The target was a DUF7718 domain-containing protein from Halobacteriales, possibly just one domain of it. Its binding site combined a helical face, a loop and neighbouring strands. All structures and effects described here are a structural model's predictions, not verified by measurement.

Target sequence: MGVFIEGEILRERKQAREMSEIEPRWIRWPYARIRRELETTDGTVTRFVYQLEYDIAATPAGTHTPDWQPVARFDHNVEPNRGHDVRKEGLHLDLYRDGEKHRVLAGFPTVSLEHVPQFCEQFLEDNATQLLEQFERWHDLYGPWRVHSE

Starting minibinder: VHHDLKTFKRFLKNFLKSFKKFFPEDDPSEKSKELFKAIERFLKVHEDEEDFEEFFKDFKKALKDYPEEFSFLFDLFEEFKQ

The two are predicted to dock like this:
């Protein structure tokens, strides 16, 4: 209790990172989901991640060590050098292939940040099937619940 | 399956619906609002179009005056074309 000489700074950073830890939104349980992270400071959005992701190691056989790979991602961070700031750069959707950014979709309308997290979640949820099918084709995945369909 | 024009139309409809749902009328620029209406009109006029390449050609023509606004839509077209 109070073990930090810099306790105020650490508490402020913990408050700044006081996220609503949001359970993932499952699209195809248990191998495809939207990871959701949202940070606010004094009611102002300071960071978010909404990432559609795929567990490429999932099998029907049971236990495994997950290997979550990004499929599509929206993110925002107000801190310099910690990612892009939507207020300055606009909202971007990053599409991933082989663990790397394949394409950055830009040109979303400039809007206030207050409602952007809800929009990002809905956009990914509404379009998840198409994004997942593209990802599966790129990586020769047919869902771990469909044994070799080729 | 990814050649399904219905899928792309669904993306556009979902985008427009979600955007209207979460952003107040005064939030987007007037140019963005004009483009929204152009896309809505385009989808209505081409509701029965089933040829992906023809739809894409007409989509580009309908939006040629907005080359920078909603540019993600053209990139999305390219991703779903294959």
């Amino acid at each position: 209790m109070g073990v930090f000489i810099e306790g105020e700074i650490l508490r402020e950073r913990k408050q700044a990172r006081e996220m609503s830890e949001i359970e993932p939104r499952w699209i195809r349980w248990p191998y495809a989901r939207i990871r959701r992270e949202l940070e606010t400071t004094d009611g102002t959005v300071t960071r978010f991640v909404y990432q559609l992701e795929y567990d490429i190691a999932a099998t029907p056989a049971g236990t495994h060590t997950p290997d979550w790979q990004p499929v599509a991602r929206f993110d925002h961070n107000v801190e310099p050098n910690r990612g892009h700031d939507v207020r300055k750069e606009g909202l971007h959707l990053d599409l991933y292939r082989d663990g790397e950014k394949h394409r950055v979709l830009a040109g979303f309308p400039t809007v206030s940040l207050e409602h952007v997290p809800q929009f990002c979640e809905q956009f990914l949820e509404d379009n998840a099937t198409q994004l997942l099918e593209q990802f599966e084709r790129w990586h020769d995945l047919y869902g771990p619940w469909r044994v070799h369909s080729e | 399956v990814h050649h399904d024009l219905k899928t792309f139309k669904r993306f556009l409809k979902n985008f427009l619906k979600s955007f209207k749902k979460f952003f107040p009328e005064d939030d987007p620029s007037e140019k963005s609002k004009e483009l929204f209406k152009a896309i809505e009109r385009f989808l209505k006029v081409h509701e029965d179009e089933e040829d992906f390449e023809e739809f894409f050609k007409d989509f580009k023509k309908a939006l040629k005056d907005y080359p920078e606004e909603f540019s993600f839509l053209f990139d999305l077209f390219e991703e779903f074309k294959q």

Each candidate was built on and compared with the template, the best design so far. Binder residues run to position 82; all higher numbers belong to the target.

## Candidate 1

F23L+P24L altered the loop after the binder's first helix, where F23 lay against target V111, H115, V116 and F119, and P24 against H115. The variant was predicted to be less able to bind. No reliable pose emerged, perhaps because leucines supplied neither the ring's breadth nor proline's rigidity.

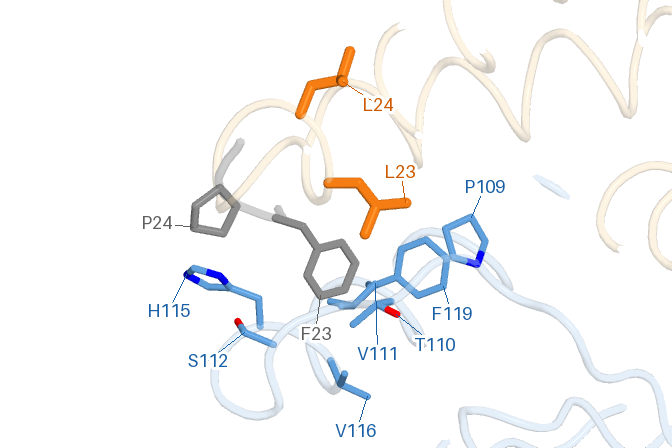
F23L+P24L near target V111, H115, V116 and F119, with old side chains gray, new ones orange and target residues blue. In every panel, a dashed line is a polar contact in that particular model; the text follows the consensus of the predictions, so the two can differ.

## Candidate 2

In F15L+K21R+D27N+F72W, F15 had contacted target P109, F119 and F123, K21 had grazed Q122, and D27 had hydrogen-bonded to S112. F72 had rested on L105, F108 and F123. The modelled effect was a large impairment, with no dependable placement. Resizing two interface rings may have spoiled the fit.

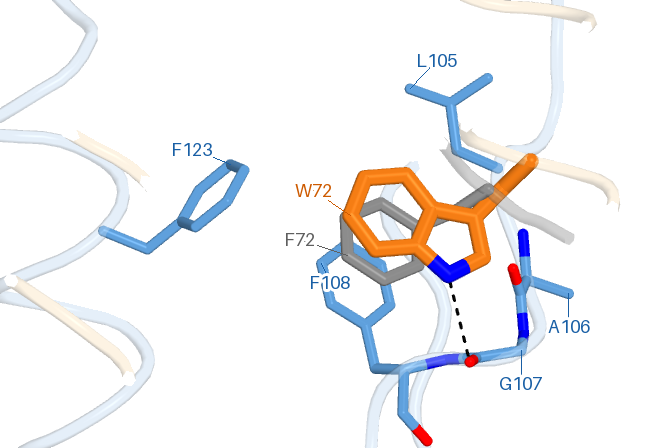
F72W beside target L105, F108 and F123.

## Candidate 3

F11L+S18T+F19L+S71G changed F11, against target N127; S18, hydrogen-bonded to D126; F19, against P109, V111 and F119; and S71, bonded to A106's backbone. According to the model, binding was likely unchanged, so the template stayed. The pose shifted: both leucines made only light contact and G71 none that lasted, but new contacts, including a salt bridge from binder K17 to D126, may have compensated.

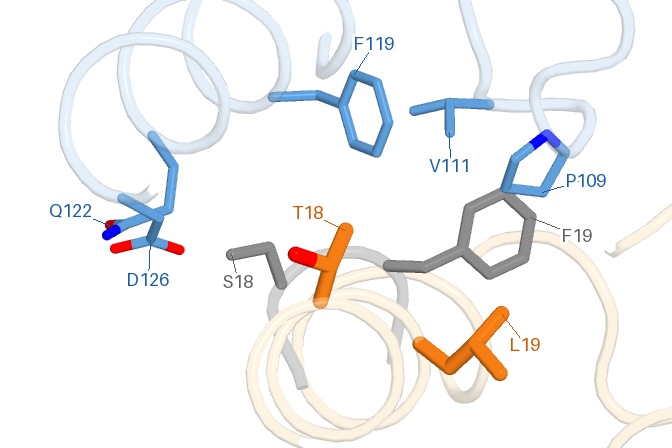
S18T+F19L near target P109, V111, F119 and D126.

## Candidate 4

F11L+P28L+F72H+E79V replaced F11, against target N127; P28, brushing T110 and V111; F72, on the hydrophobic patch around F108; and E79, salt-bridged to R103. The variant was expected to bind less well, and its position was uncertain. Since F11L had appeared in a neutral candidate, the polar histidine or missing salt bridge seemed likelier causes.

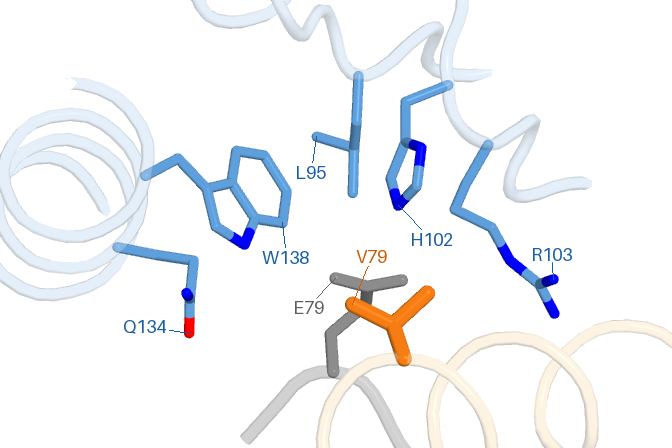
E79V near target L95, H102 and R103.

## Candidate 5

F22D+D75N changed F22, which lay across target Q118, F119 and Q122, and D75, against R103 and L105. A severe impairment was predicted, without a convincing pose. A small, charged aspartate probably could not replace a ring covering F119.

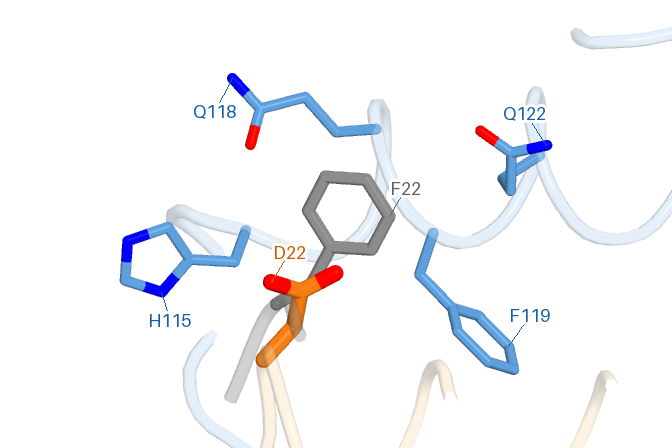
F22D, laid onto the earlier design's pose, near target Q118, F119 and Q122.

## Candidate 6

H2K+F23E paired H2, which had no steady target contact, with F23, nestled among target V111, H115, V116 and F119. The model suggested greatly diminished binding and found no trustworthy arrangement. Burying a charge among these mostly nonpolar residues was the likely cost.

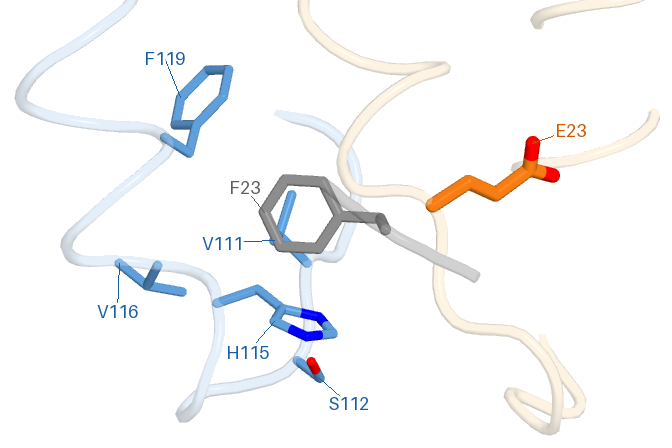
F23E beside target V111, H115, V116 and F119.

## Candidate 7

F11P+F15R+K21E+E68Q altered F11, against target N127, and F15, against P109, F119 and F123, while K21 and E68 had only skimmed Q122 and G107. The variant was predicted to bind far less well and could not be placed reliably. Proline may have disrupted the first helix, and arginine brought charge to a hydrophobic surface.

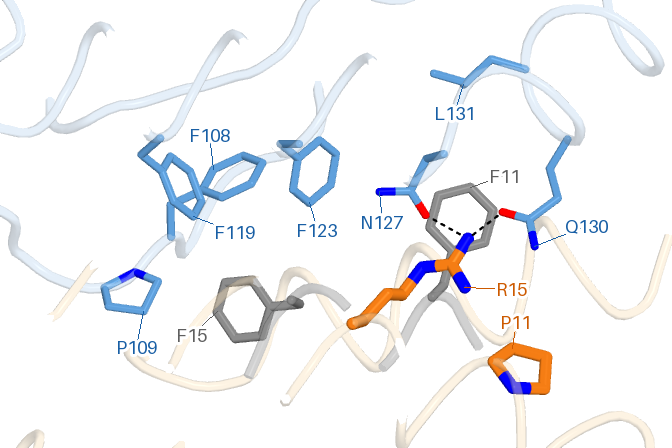
F11P+F15R near target P109, F119, F123 and N127.

## Candidate 8

F70I+D75S changed the binder's fourth helix. F70 had touched target P109 and shared a backbone hydrogen bond with G107; D75 had leaned on R103 and L105. A large improvement was predicted, and this became the template.

I70 made no lasting contact and S75 only brushed L105, but binder F72 gained G107, and L76 reached F108 and F123. Some contacts of binder F11, F15 and S71 disappeared. Smaller side chains may have let the helix settle better, though neither substitution was tested alone.

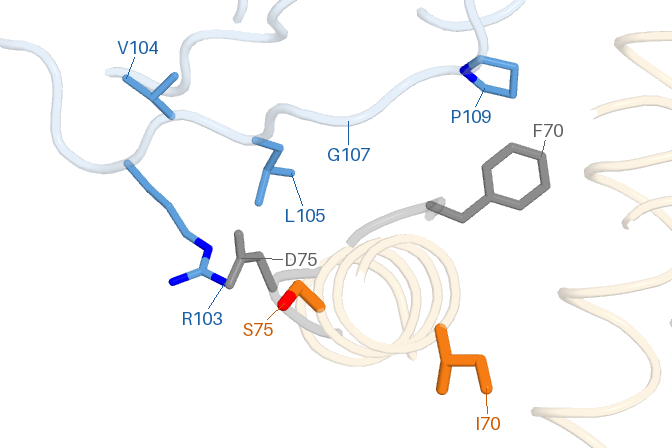
F70I+D75S near target R103, L105, G107 and P109.

## Candidate 9

In S18W+F22W+F23L+F80H, S18 had grazed target F119, which F22 and F23 both covered, and F80 had sat against L93, F123, N127 and L131. By the model's account, binding likely fell sharply, with no secure pose. Two tryptophans may have crowded F119, while histidine made a hydrophobic contact more polar.

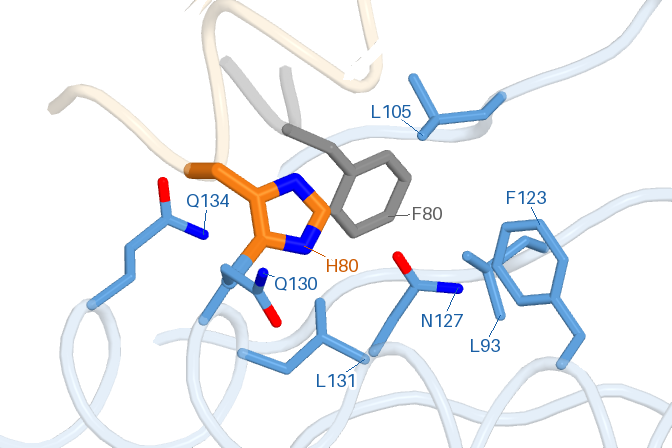
F80H near target L93, F123, N127 and L131.

## Candidate 10

F22M+F23Y replaced both rings covering target F119. The variant was expected to be much less able to bind, and no credible pose was found. Methionine lacks a flat face, and tyrosine's hydroxyl may have fitted poorly near V111 and V116, so hydrophobicity or aromaticity alone seemed insufficient.

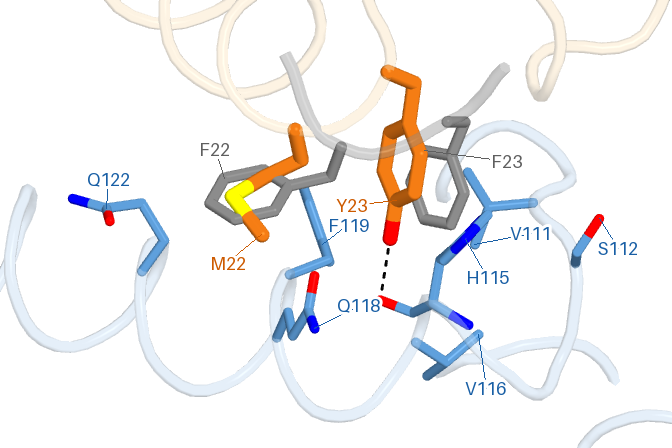
F22M+F23Y near target V111, V116, F119 and Q122.

## Candidate 11

S18M+F22H+F23N+P28L changed the same two rings, plus S18, lightly touching target F119, and P28, against V111. The computed result was an impairment. M18 reached F119 and F123, and H22 kept its predecessor's partners, but N23 retained only V111. Binder D27 gained a hydrogen bond to H115 while losing one to S112's backbone. Poorer coverage at position 23 plausibly outweighed the gains.

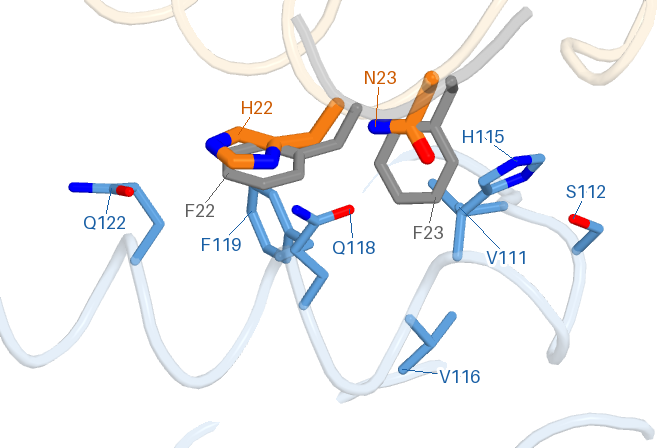
F22H+F23N near target V111, H115, F119 and Q122.

## Candidate 12

K21F+P24G+D27E+E79R altered K21, skimming target Q122; P24, against H115; D27, hydrogen-bonded to S112; and E79, salt-bridged to R103. The model indicated much weaker binding and left the pose unresolved. Arginine would be expected to repel R103, and glycine may have loosened the binder's loop.

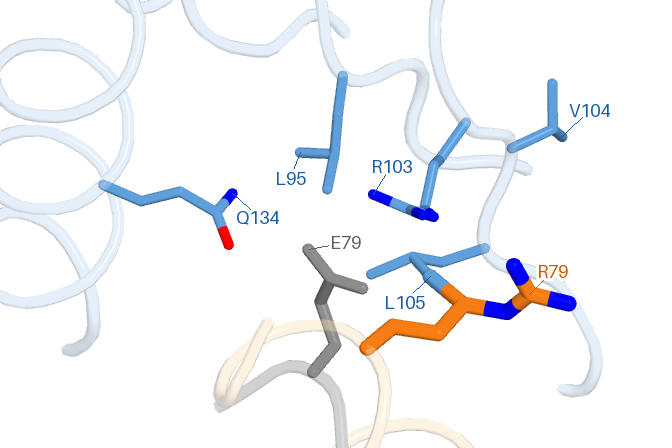
E79R near target L95, R103 and L105.

## Candidate 13

P24D+P28H replaced loop prolines resting on target H115 and V111, respectively. The variant was predicted to bind less well. D24 made no steady contact, H28 merely brushed T110 and S112, and binder D27 lost its hydrogen bonds to S112. The prolines had probably helped hold D27 in position.

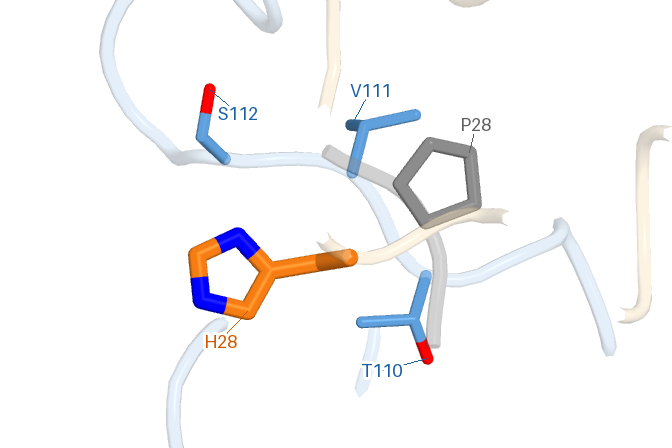
P28H beside target T110, V111 and S112.

## Candidate 14

In F15Y+E69D+F80M+Q82E, F15 had contacted target F108 and P109, and F80 had met L93, F123, N127 and L131. E69 had no steady partner, and Q82 had grazed Q130. The model predicted an improvement, making this the template.

Y15 kept F108, M80 kept all but L93, and D69 and E82 lightly touched G107 and R137. Flexible methionine or an acid near R137 may have helped, but the contacts did not clearly explain the gain.

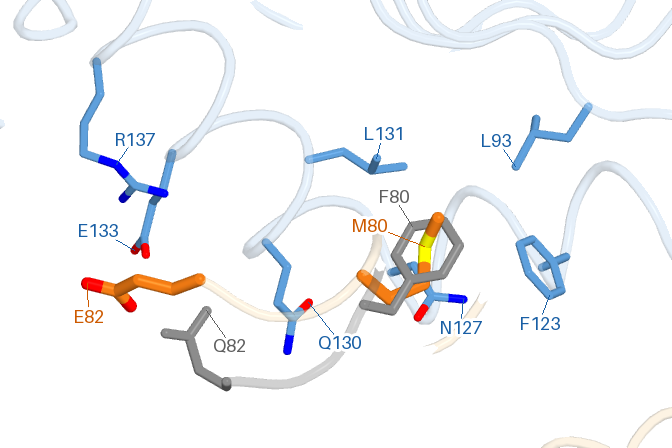
F80M+Q82E near target F123, N127, L131 and R137.

## Candidate 15

S18T+E79V changed S18, against target F119, and E79, which lay on L95 and L105 and salt-bridged R103. In the model, binding likely diminished greatly. T18 added a hydrogen bond to D126, V79 still met the strands, and binder E82 took over the salt bridge, but P24 and D27 lost contacts. With S18T seen earlier in a neutral candidate, losing E79's charge was the stronger suspect.

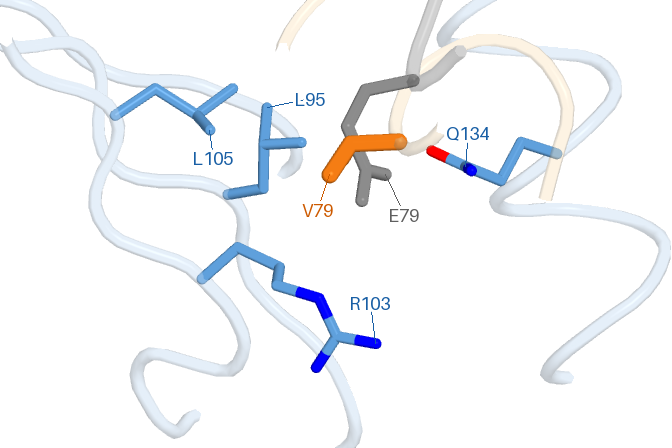
E79V near target L95, R103, L105 and Q134.

## Candidate 16

K21R+P24L+F36W+E79K replaced K21, now hydrogen-bonded to target Q122; P24, against H115; F36, against P109; and E79, paired with R103. The variant was expected to bind far less well and had no reliable pose. Positive charge facing R103 was again a plausible cause, though not an isolated one.

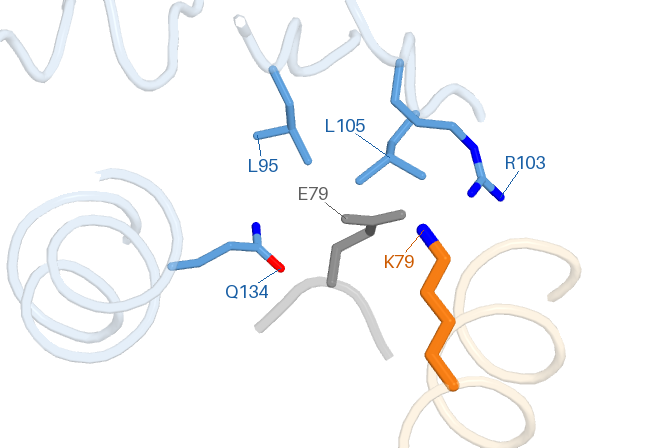
E79K, laid onto the earlier design's pose, near target L95, R103 and L105.

## Candidate 17

E25Y+D26M changed two loop acids with no steady target contact. The predicted effect was an impairment. Y25 met target H115 and formed a backbone hydrogen bond with S112, and M26 reached P109 and V111. However, binder F23 lost V111 and H115, and S18 lost F119, so the new contacts apparently displaced better ones.

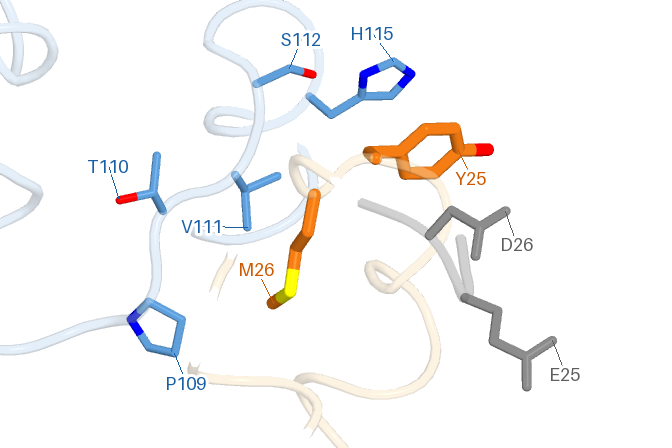
E25Y+D26M near target P109, V111, S112 and H115, with the old binder laid onto the new pose.

## Candidate 18

F23L+E82Q changed F23, seated among target V111, H115, V116 and F119, and E82, brushing R137. The model pointed to much weaker binding. Q82 made a backbone hydrogen bond to R137, but L23 touched only V111, which binder D27 lost. Leucine probably could not span the space the ring had filled.

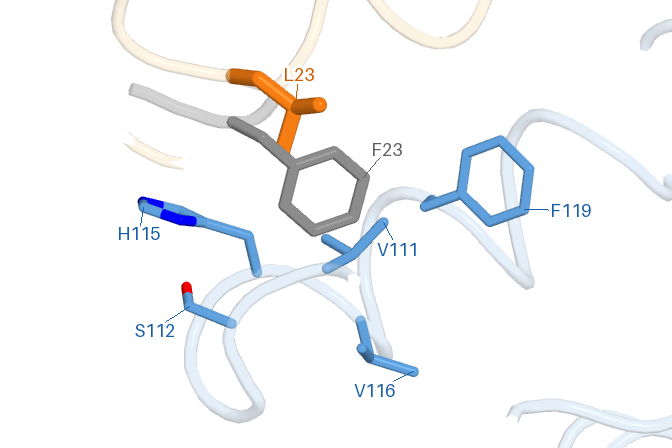
F23L near target V111, H115, V116 and F119.

## What the predictions favored

The best design was candidate 14, carrying F70I+D75S and F15Y+E69D+F80M+Q82E. It was predicted to bind far better than the start, with a confidently modelled interface.

Final sequence: VHHDLKTFKRFLKNYLKSFKKFFPEDDPSEKSKELFKAIERFLKVHEDEEDFEEFFKDFKKALKDYPEDISFLFSLFEEMKE

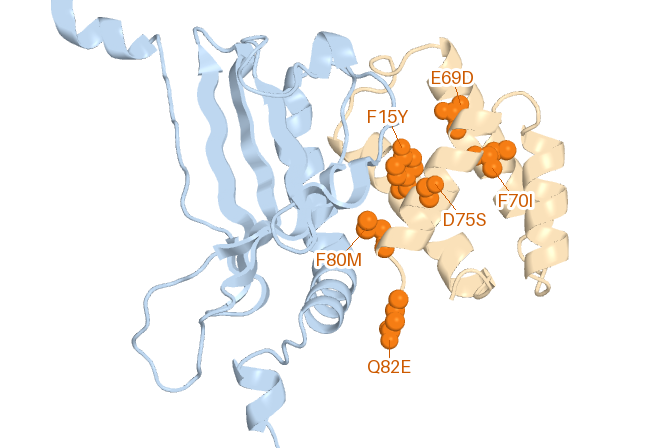
The final complex, with the target pale blue, the binder pale orange and side chains that differ from the start as orange spheres.

The predictions favored phenylalanines at binder positions 22 and 23, covering target F119 and its neighbours, with P24 and P28 framing D27's hydrogen bonds to S112. In the fourth helix, they favored hydrophobic F72, L76 and M80 along target L105, F108, F123 and L131, and an acid at 79 facing R103. The smaller I70 and S75 suited that helix as a pair, and S75 ultimately hydrogen-bonded to R103. Tyrosine was accommodated at 15, against F108.

They disfavored charge on the hydrophobic patches, removing or reversing the charge at 79, replacing the loop prolines, and bulky loop additions that displaced F23. Because substitutions always came in groups, each preference remained an inference.